A nanobody against a bacterial receiver domain, worked one change at a time

The target is a response regulator receiver domain-containing protein from Salinimicrobium, and the binder is a nanobody; residues in both are numbered sequentially along the chains shown.

Target sequence: MKTNRELEILIVEDDLIISRLHKFSLKGALKNDIKIVGNGREALSYLDEVAEEKQKILVLLDLNMPVMNGWDFLEACHTRPYANQLVVMVVTSSLFRHDNKRALDYPRVMGFYSKPLRKEHIPQILEHPEVAPLIS
Starting nanobody sequence: EVKLVESGGGLVQPGGSLRLSCAASGSLLRFNRVGWYRQTPGKQRDLVADILLGGIKTYGDSVKGRFTISRDNTKNTVYLQMNSLKPEDTAVYYCYGLELNGKMYWGQGTQVTVSS

The predicted pose of the binder on its target:
């Protein structure tokens, strides 16, 4: 399994420094193309355009964003035809105690991390069984 | 470090049933999700079923209605009841647990073969 067309990687983060850092960290471990968008509306628009072309989409999602936040994104994508193609890893600065429980109650949210991602988190994210075989 | 150990795999005829068990060496309550993936040769692991800490159960489309996941938190064991088995259910079945911090734990896998 070897084509960039099978896996899309999407970073949804309004902080340009953080999003570029995460892109750099991922590119150290894989060759797949990585898309960055700044809010949930842009993320949904992008996914609505490209999801039919992809087997899986790894989404690194910040919860706190302008225009459309991460919670609104999770609610909106839940009813999309491509919902089961998403592997969502929440990466956020939120320190509210119940946010991790709330996020992880969404069936396609598979991880909850503090931003910025740490060195040890990259392998954990990339080893997910719905992601790992599609990495090039 | 928690270990997950699967049992109950084997050879079964089409239409038959098997019950898989996954014993954890520690508390299942440390996991936000526990469940089962399966892998056929040459393919990626696919979700079979899992159960969230709050009790929500999810199933893969191909097994819905035939498989039932459950857990016993006092025995720290997850079960997968597989009914009406088909040849396409042949796979290695992996128990998994997902911690709140995003760390995944995997068992070694148990083979299920559905064949005449």

Every structure and every verdict on binding given here was computed from a modelled interface, and none was measured.

The first trial took the starting design as its baseline and made the swap p.Ile56His in CDR2. Ile56 had no lasting contact with the target. The variant is predicted to bind more weakly, so the baseline stayed as it was. The model could no longer place the nanobody on the target with confidence, leaving no new contacts to read. Since Ile56 touched nothing steadily, the contacts do not explain the loss.

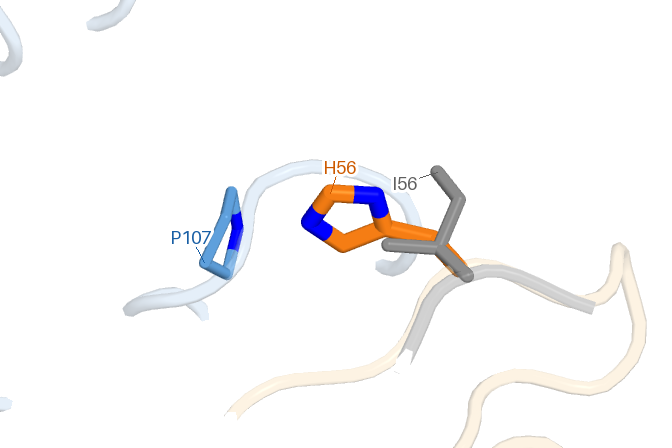
Close-up of p.Ile56His, with the old side chain in gray, the new one in orange and the target's Pro107 in blue. In every panel, a dashed line is a polar contact in that particular model; the text follows the consensus of the predictions, so the two can differ.

The second trial moved to CDR3 with p.Lys103Arg, a swap between two positively charged residues. Lys103 had no steady partner on the target. The change is predicted to be damaging, and the baseline was kept. Here too the modelled complex lost its definition. Charge was preserved and no contact was there to lose, so the reason remains open.

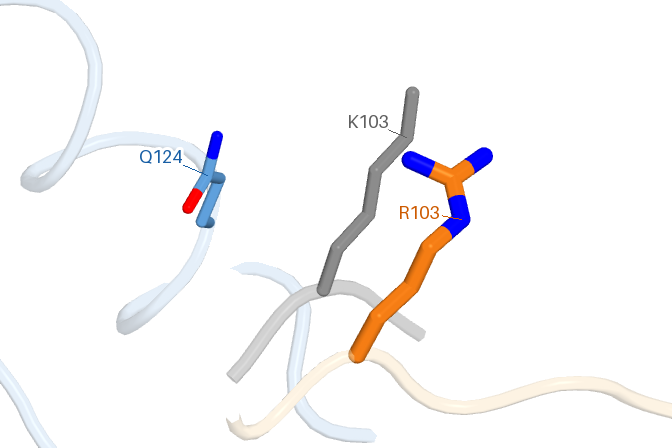
Close-up of p.Lys103Arg, drawn with the target's Gln124.

The next trial tested p.Met104His, also in CDR3. Met104 packed against the target's Pro129. The swap is predicted to be tolerated, with binding about the same, and the baseline did not change. His104 hydrogen-bonded to the backbone of the target's Gln124 and packed against Glu127 and His128, while the nanobody's Tyr96 took up packing on Pro129. The polar contacts probably made up for the lost greasy one.

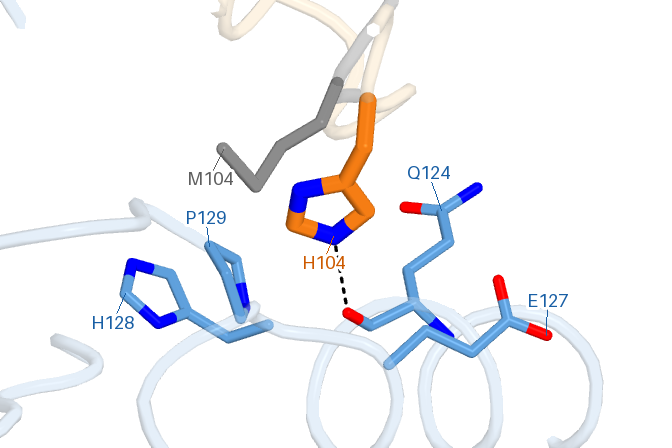
Close-up of p.Met104His, drawn with the target's Gln124, Glu127, His128 and Pro129.

Three swaps were then made together: p.Leu52Ala + p.Thr58Lys + p.Leu98Asp. In CDR2, Leu52 packed against the target's Asp105 and Thr58 only brushed Pro107; in CDR3, Leu98 lightly touched Met110. The combination underperformed the baseline in silico and was dropped. No reliable placement on the target emerged. Shrinking one leucine and putting a charge in place of another may both have hurt, but this trial cannot divide the blame.

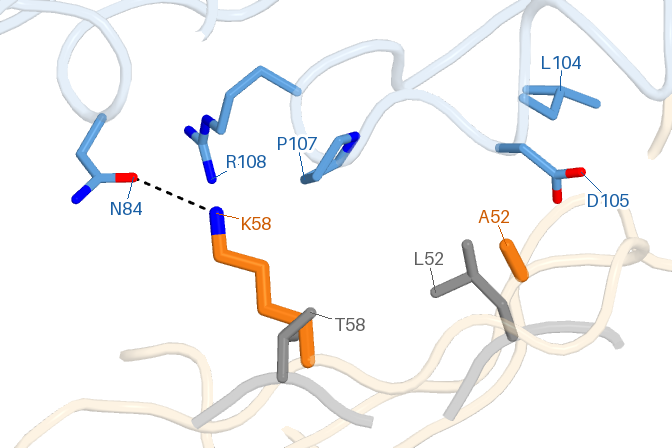
Close-up of p.Leu52Ala and p.Thr58Lys, drawn with the target's Asn84, Leu104, Asp105, Pro107 and Arg108.

A trial of Leu52 alone followed, as p.Leu52Tyr. In the baseline, this leucine still packed against the target's Asp105. The tyrosine is predicted to weaken binding, and the baseline stood. The predicted pose became uncertain, so Tyr52 had no contacts that could be trusted. Tyrosine is much bulkier than leucine, and a likely reason is that the site had little room for it.

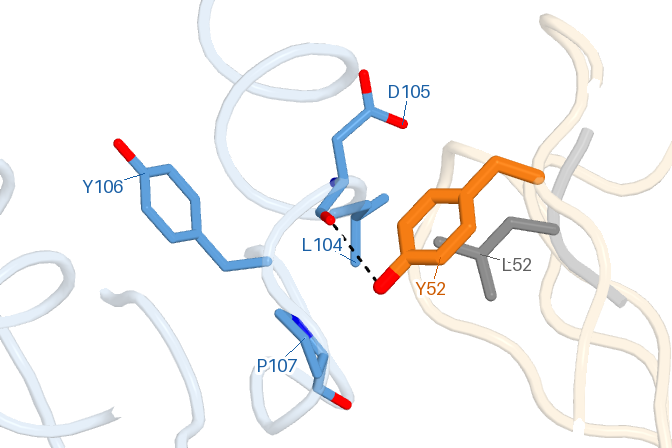
Close-up of p.Leu52Tyr, drawn with the target's Leu104, Asp105, Tyr106 and Pro107.

Attention then passed to CDR1, with p.Asn32Asp + p.Arg33Val. The side chain of Asn32 hydrogen-bonded to the backbone of the target's Leu104. That of Arg33 did the same with the backbone of Pro107, and also packed on Pro107 and Met110. The pair is predicted to bind more weakly than the baseline, which was retained. The model offered no dependable complex. Valine cannot hydrogen-bond through its side chain, which may have contributed, though the two swaps were not separated.

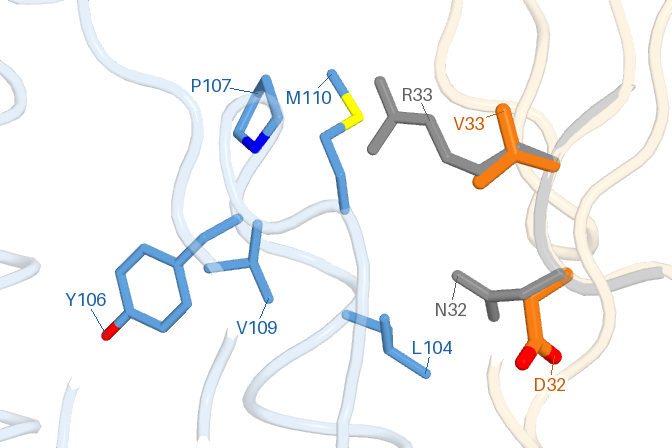
Close-up of p.Asn32Asp and p.Arg33Val, laid onto the earlier design's pose, with the target's Leu104, Tyr106, Pro107, Val109 and Met110.

The same two positions were changed again in p.Asn32Asp + p.Arg33Gln + p.Leu98Ile. The contacts at stake were the hydrogen bonds of Asn32 and Arg33 to the target's backbone, the packing of Arg33, and the light touch of Leu98 on Met110. This trio is predicted to be damaging, and the baseline remained in place. Again the binding arrangement could not be settled. Glutamine can hydrogen-bond but is shorter than arginine and uncharged, a possible handicap that the accompanying swaps leave unproven.

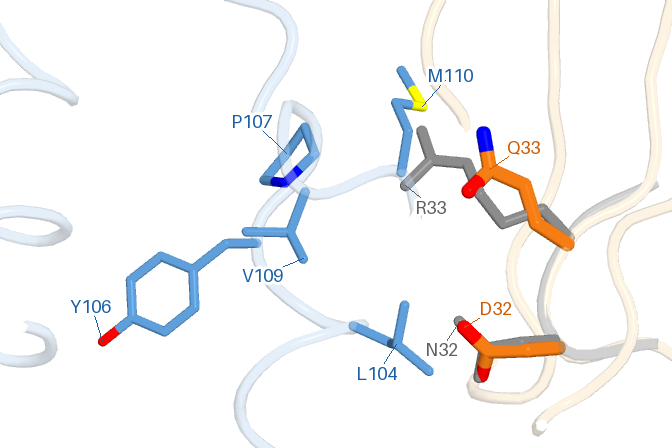
Close-up of p.Asn32Asp and p.Arg33Gln, laid onto the earlier design's pose, with the target's Leu104, Tyr106, Pro107, Val109 and Met110.

CDR2 was revisited with p.Leu52Met + p.Thr58Arg. Leu52 supplied packing on the target's Asp105, and Thr58 had its marginal touch on Pro107. The double swap underperformed in silico, leaving the baseline unchanged. The model did not commit to a position for the variant. Methionine is nearly as greasy as leucine, so the loss of polarity or grease is not an obvious cause; the larger, charged arginine may matter, but the trial does not isolate it.

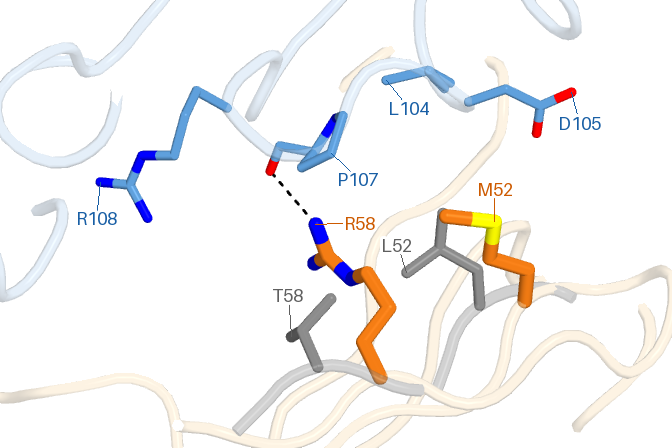
Close-up of p.Leu52Met and p.Thr58Arg, drawn with the target's Leu104, Asp105, Pro107 and Arg108.

Another paired trial was p.Arg33Gly + p.Leu98Tyr. Arg33 was still hydrogen-bonding to the backbone of the target's Pro107 and packing on Pro107 and Met110, with Leu98 at the edge of Met110. Binding is predicted to be weaker, and the baseline was not replaced. No trustworthy pose was found. Glycine has no side chain with which to replace the arginine's contacts, a plausible part of the loss, while the share due to Tyr98 is unknown.

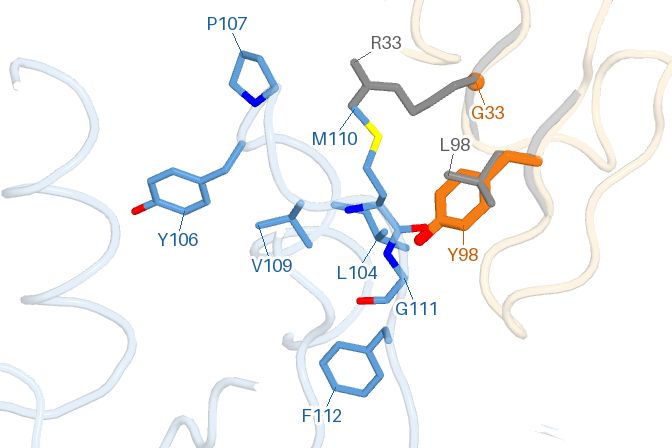
Close-up of p.Arg33Gly and p.Leu98Tyr, laid onto the earlier design's pose, with the target's Leu104, Tyr106, Pro107, Val109, Met110, Gly111 and Phe112.

The next trial made the single swap p.Gly54Ser in CDR2. Gly54 had no steady contact with the target. The serine is predicted to bind more tightly, and it was carried forward into a new baseline. Ser54 hydrogen-bonded to the target's Asp105, and Arg33 gained a hydrogen bond to the backbone of Val109. The likely reason is that a small hydroxyl gave the acidic Asp105 a polar partner that glycine could not.

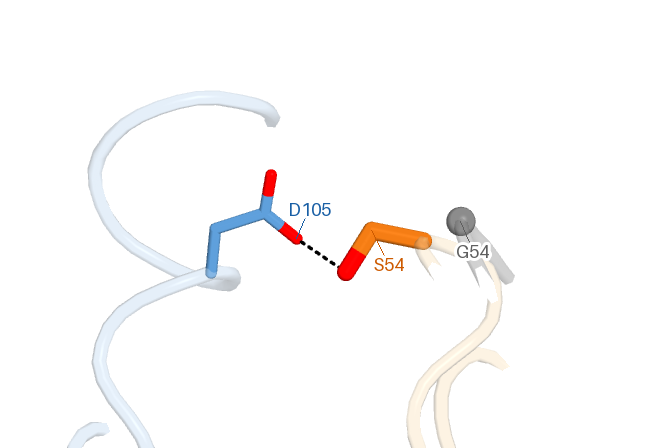
Close-up of p.Gly54Ser, drawn with the target's Asp105.

On that baseline, p.Asn32Met was tried. Asn32 now made only slight contact with the target's Leu104. The swap is predicted to strengthen binding, and Met32 joined Ser54 in the baseline. Met32 itself had no steady contact in this model. Instead, Leu52 packed on Pro107, and the backbones of Leu53 and Ser54 each hydrogen-bonded to Asp105, while Met104 lost its packing on Pro129. The benefit therefore seems to have been indirect.

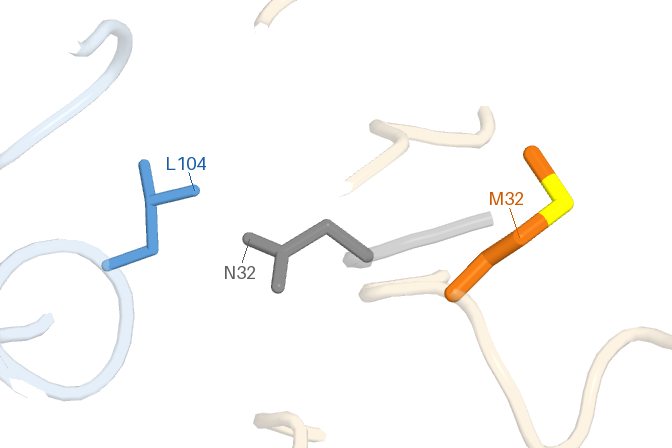
Close-up of p.Asn32Met, drawn with the target's Leu104.

The following trial reversed a charge in CDR2 with p.Lys57Glu. Lys57 had no steady contact with the target. The swap is predicted to be neutral, and the baseline was left alone. Glu57 made no steady contact either, which fits a side chain too remote from the target for its charge to count.

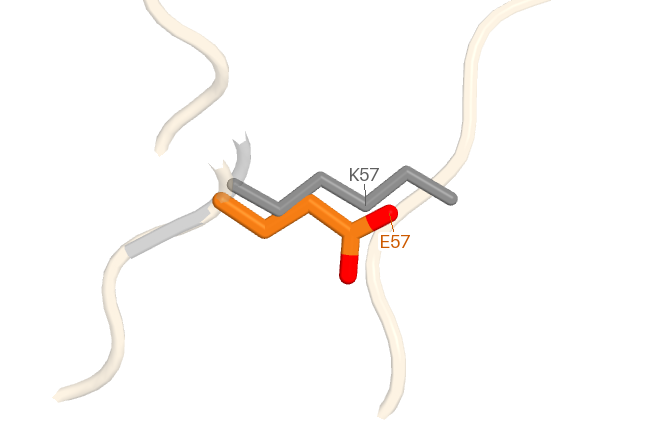
Close-up of p.Lys57Glu, with no target residue near enough to be drawn.

Three swaps came next: p.Arg33Lys + p.Leu100Ile + p.Gly102Pro. Arg33 hydrogen-bonded to the backbone of the target's Leu104, Tyr106, Pro107 and Val109 and packed on Pro107. In CDR3, Leu100 packed on Lys101 and Gly102 grazed Tyr113. The set outperformed the baseline in silico by a large margin, and all three swaps were kept. Lys33 held hydrogen bonds to the backbone of Leu104, Tyr106 and Val109, Ile100 packed on Asn100 and Lys101, and Pro102 packed on Phe112. Elsewhere, the nanobody's Asp46 formed a salt bridge with Lys56, Leu52 packed on Tyr106, and Asp61 hydrogen-bonded to Asn84. Added greasy contact in CDR3 probably helped, but no single swap can claim the gain.

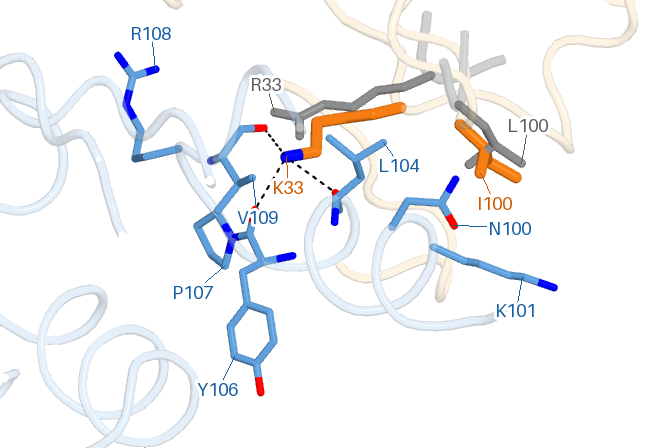
Close-up of p.Arg33Lys and p.Leu100Ile, drawn with the target's Asn100, Lys101, Leu104, Tyr106, Pro107, Arg108 and Val109.

Position 33 was then tested alone, with p.Lys33Phe. Lys33 was making those hydrogen bonds to the backbone of the target's Leu104, Tyr106 and Val109. Phenylalanine is predicted to be severely damaging, and the baseline kept its lysine. The modelled complex was no longer well defined. The probable reason is that an aromatic, nonpolar side chain cannot supply the hydrogen bonds that lysine made.

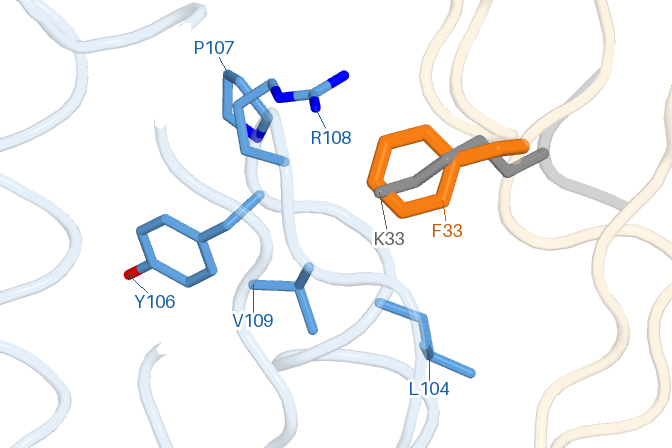
Close-up of p.Lys33Phe, laid onto the earlier design's pose, with the target's Leu104, Tyr106, Pro107, Arg108 and Val109.

The next trial was p.Leu52Thr. Leu52 now packed on three target residues, Asp105, Tyr106 and Pro107. The threonine is predicted to be tolerated, with no real change, so the baseline stayed. Thr52 hydrogen-bonded to Asp105 and packed on Asp105 and Pro107. Lys33 gained a hydrogen bond to the backbone of Pro107 and packing on it, and Leu53 packed on Lys101. Asp46 lost its salt bridge with Lys56, but also its uncomfortable closeness to the like-charged Glu130. Gains and losses apparently offset one another.

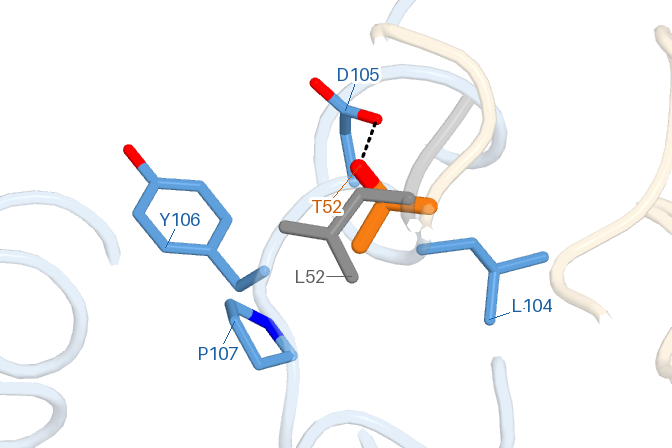
Close-up of p.Leu52Thr, drawn with the target's Leu104, Asp105, Tyr106 and Pro107.

Leu98 was next swapped by itself, as p.Leu98Thr. It packed on the target's Met110. The variant is predicted to bind far more weakly, and the baseline kept Leu98. Thr98 had no steady contact. Lys33 gained a hydrogen bond to the backbone of Pro107, while Asp46 lost both its salt bridge with Lys56 and its proximity to Glu130. Threonine is smaller and more polar than leucine, which probably made it a poor partner for the greasy Met110.

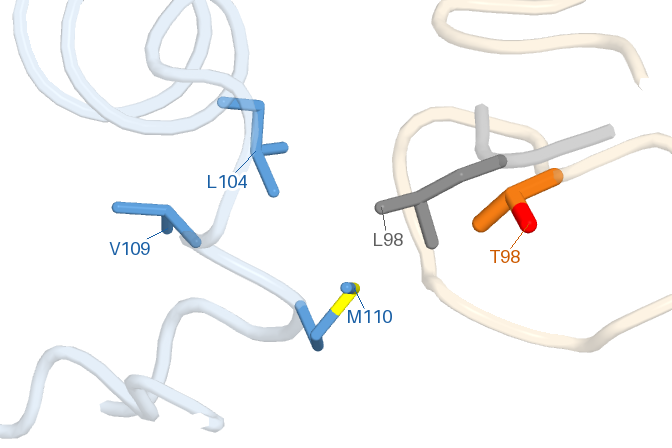
Close-up of p.Leu98Thr, drawn with the target's Leu104, Val109 and Met110.

The trial after that combined p.Leu28Ile in CDR1 with p.Leu53Ile in CDR2. Leu28 had no steady contact, and Leu53 hydrogen-bonded through its backbone to the target's Asp105. Together the swaps are predicted to be advantageous, and both entered the baseline. Ile28 still touched nothing steadily, while Ile53 packed on Asp105 in place of the backbone hydrogen bond. These small shifts do not clearly account for the gain, and the two swaps were never separated.

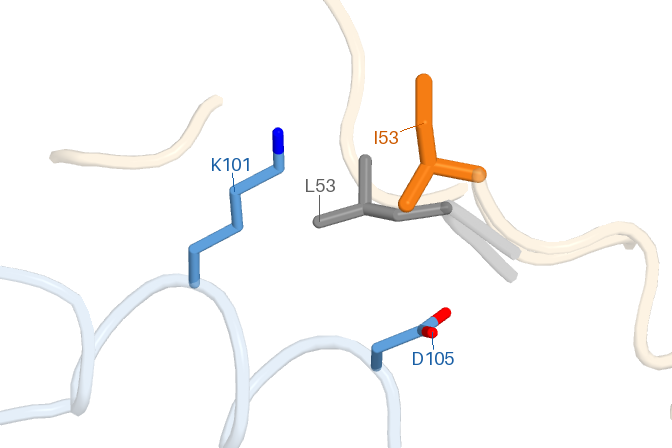
Close-up of p.Leu53Ile, drawn with the target's Lys101 and Asp105.

The last trial was p.Lys33Ser + p.Glu99Leu. Lys33 hydrogen-bonded to the backbone of the target's Tyr106 and Val109 and packed on Met110, while Glu99 barely reached Leu104. The pair is predicted to weaken binding greatly, and the baseline held. The nanobody again had no well-supported position on the target. Serine is much shorter than lysine and uncharged, so lost contacts at position 33 are a likely factor, though Glu99 changed too.

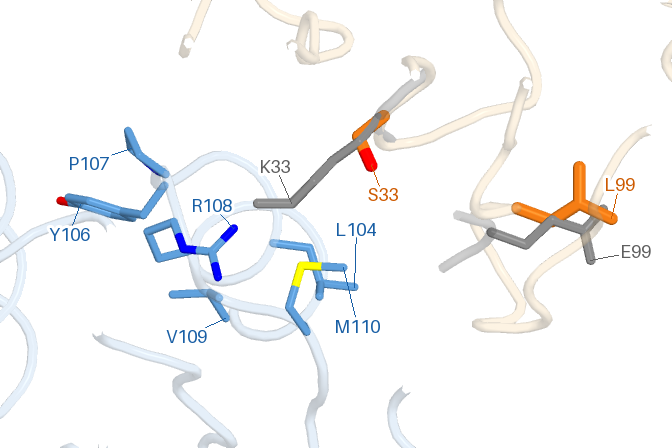
Close-up of p.Lys33Ser and p.Glu99Leu, laid onto the earlier design's pose, with the target's Leu104, Tyr106, Pro107, Arg108, Val109 and Met110.

The best design overall was therefore the baseline formed by p.Leu28Ile + p.Leu53Ile, which also carried Met32, Lys33, Ser54, Ile100 and Pro102. It is predicted to bind far more tightly than the starting design.

Final nanobody sequence: EVKLVESGGGLVQPGGSLRLSCAASGSILRFMKVGWYRQTPGKQRDLVADILISGIKTYGDSVKGRFTISRDNTKNTVYLQMNSLKPEDTAVYYCYGLEINPKMYWGQGTQVTVSS

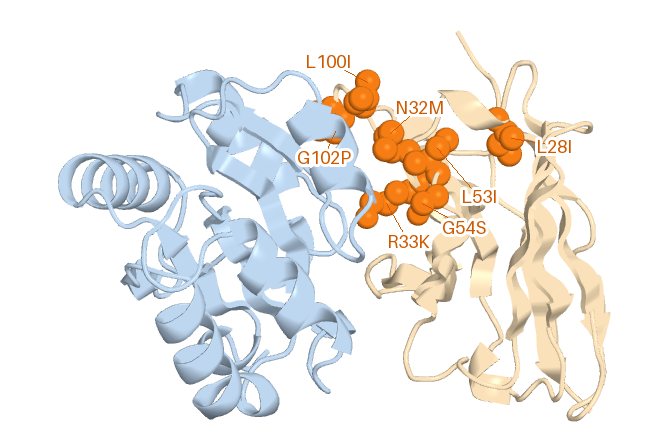
The whole final complex, with the target in pale blue, the nanobody in pale orange and the side chains that differ from the start as orange spheres.

What this target appears to want is a mostly greasy surface with a few well-placed polar groups. The predictions favor a long, positively charged side chain at position 33, where lysine or arginine can hydrogen-bond to the target's backbone between Leu104 and Val109. Phenylalanine alone was severely damaging there, and valine, glutamine, glycine and serine all appeared in losing combinations. They also favor leucine at position 98, against Met110; threonine alone cost a great deal, and aspartate, isoleucine and tyrosine fared poorly in company.

Around Asp105, serine at position 54 is favored for its hydrogen bond. Position 52 suits a side chain of moderate size: leucine and threonine scored alike in a later baseline, whereas tyrosine was predicted to be damaging in the first. Methionine is favored at position 32, and in the final model it packed on Lys101 and Leu104. Isoleucine at 100 and proline at 102 add greasy contact, and isoleucine at 53 packs on Asp105, but their separate worth is untested. Position 104 accepted either methionine or histidine.

The predictions advise against trading away the long basic side chain at 33 or the leucine at 98, and against bulk at 52. They also urge caution at positions without steady contacts: Lys57 tolerated a reversed charge, yet changes at Ile56 and Lys103 were predicted to be harmful for reasons the contacts do not show. One loose end is the nanobody's Asp46, which still sits near the like-charged Glu130 in the final model and was never swapped.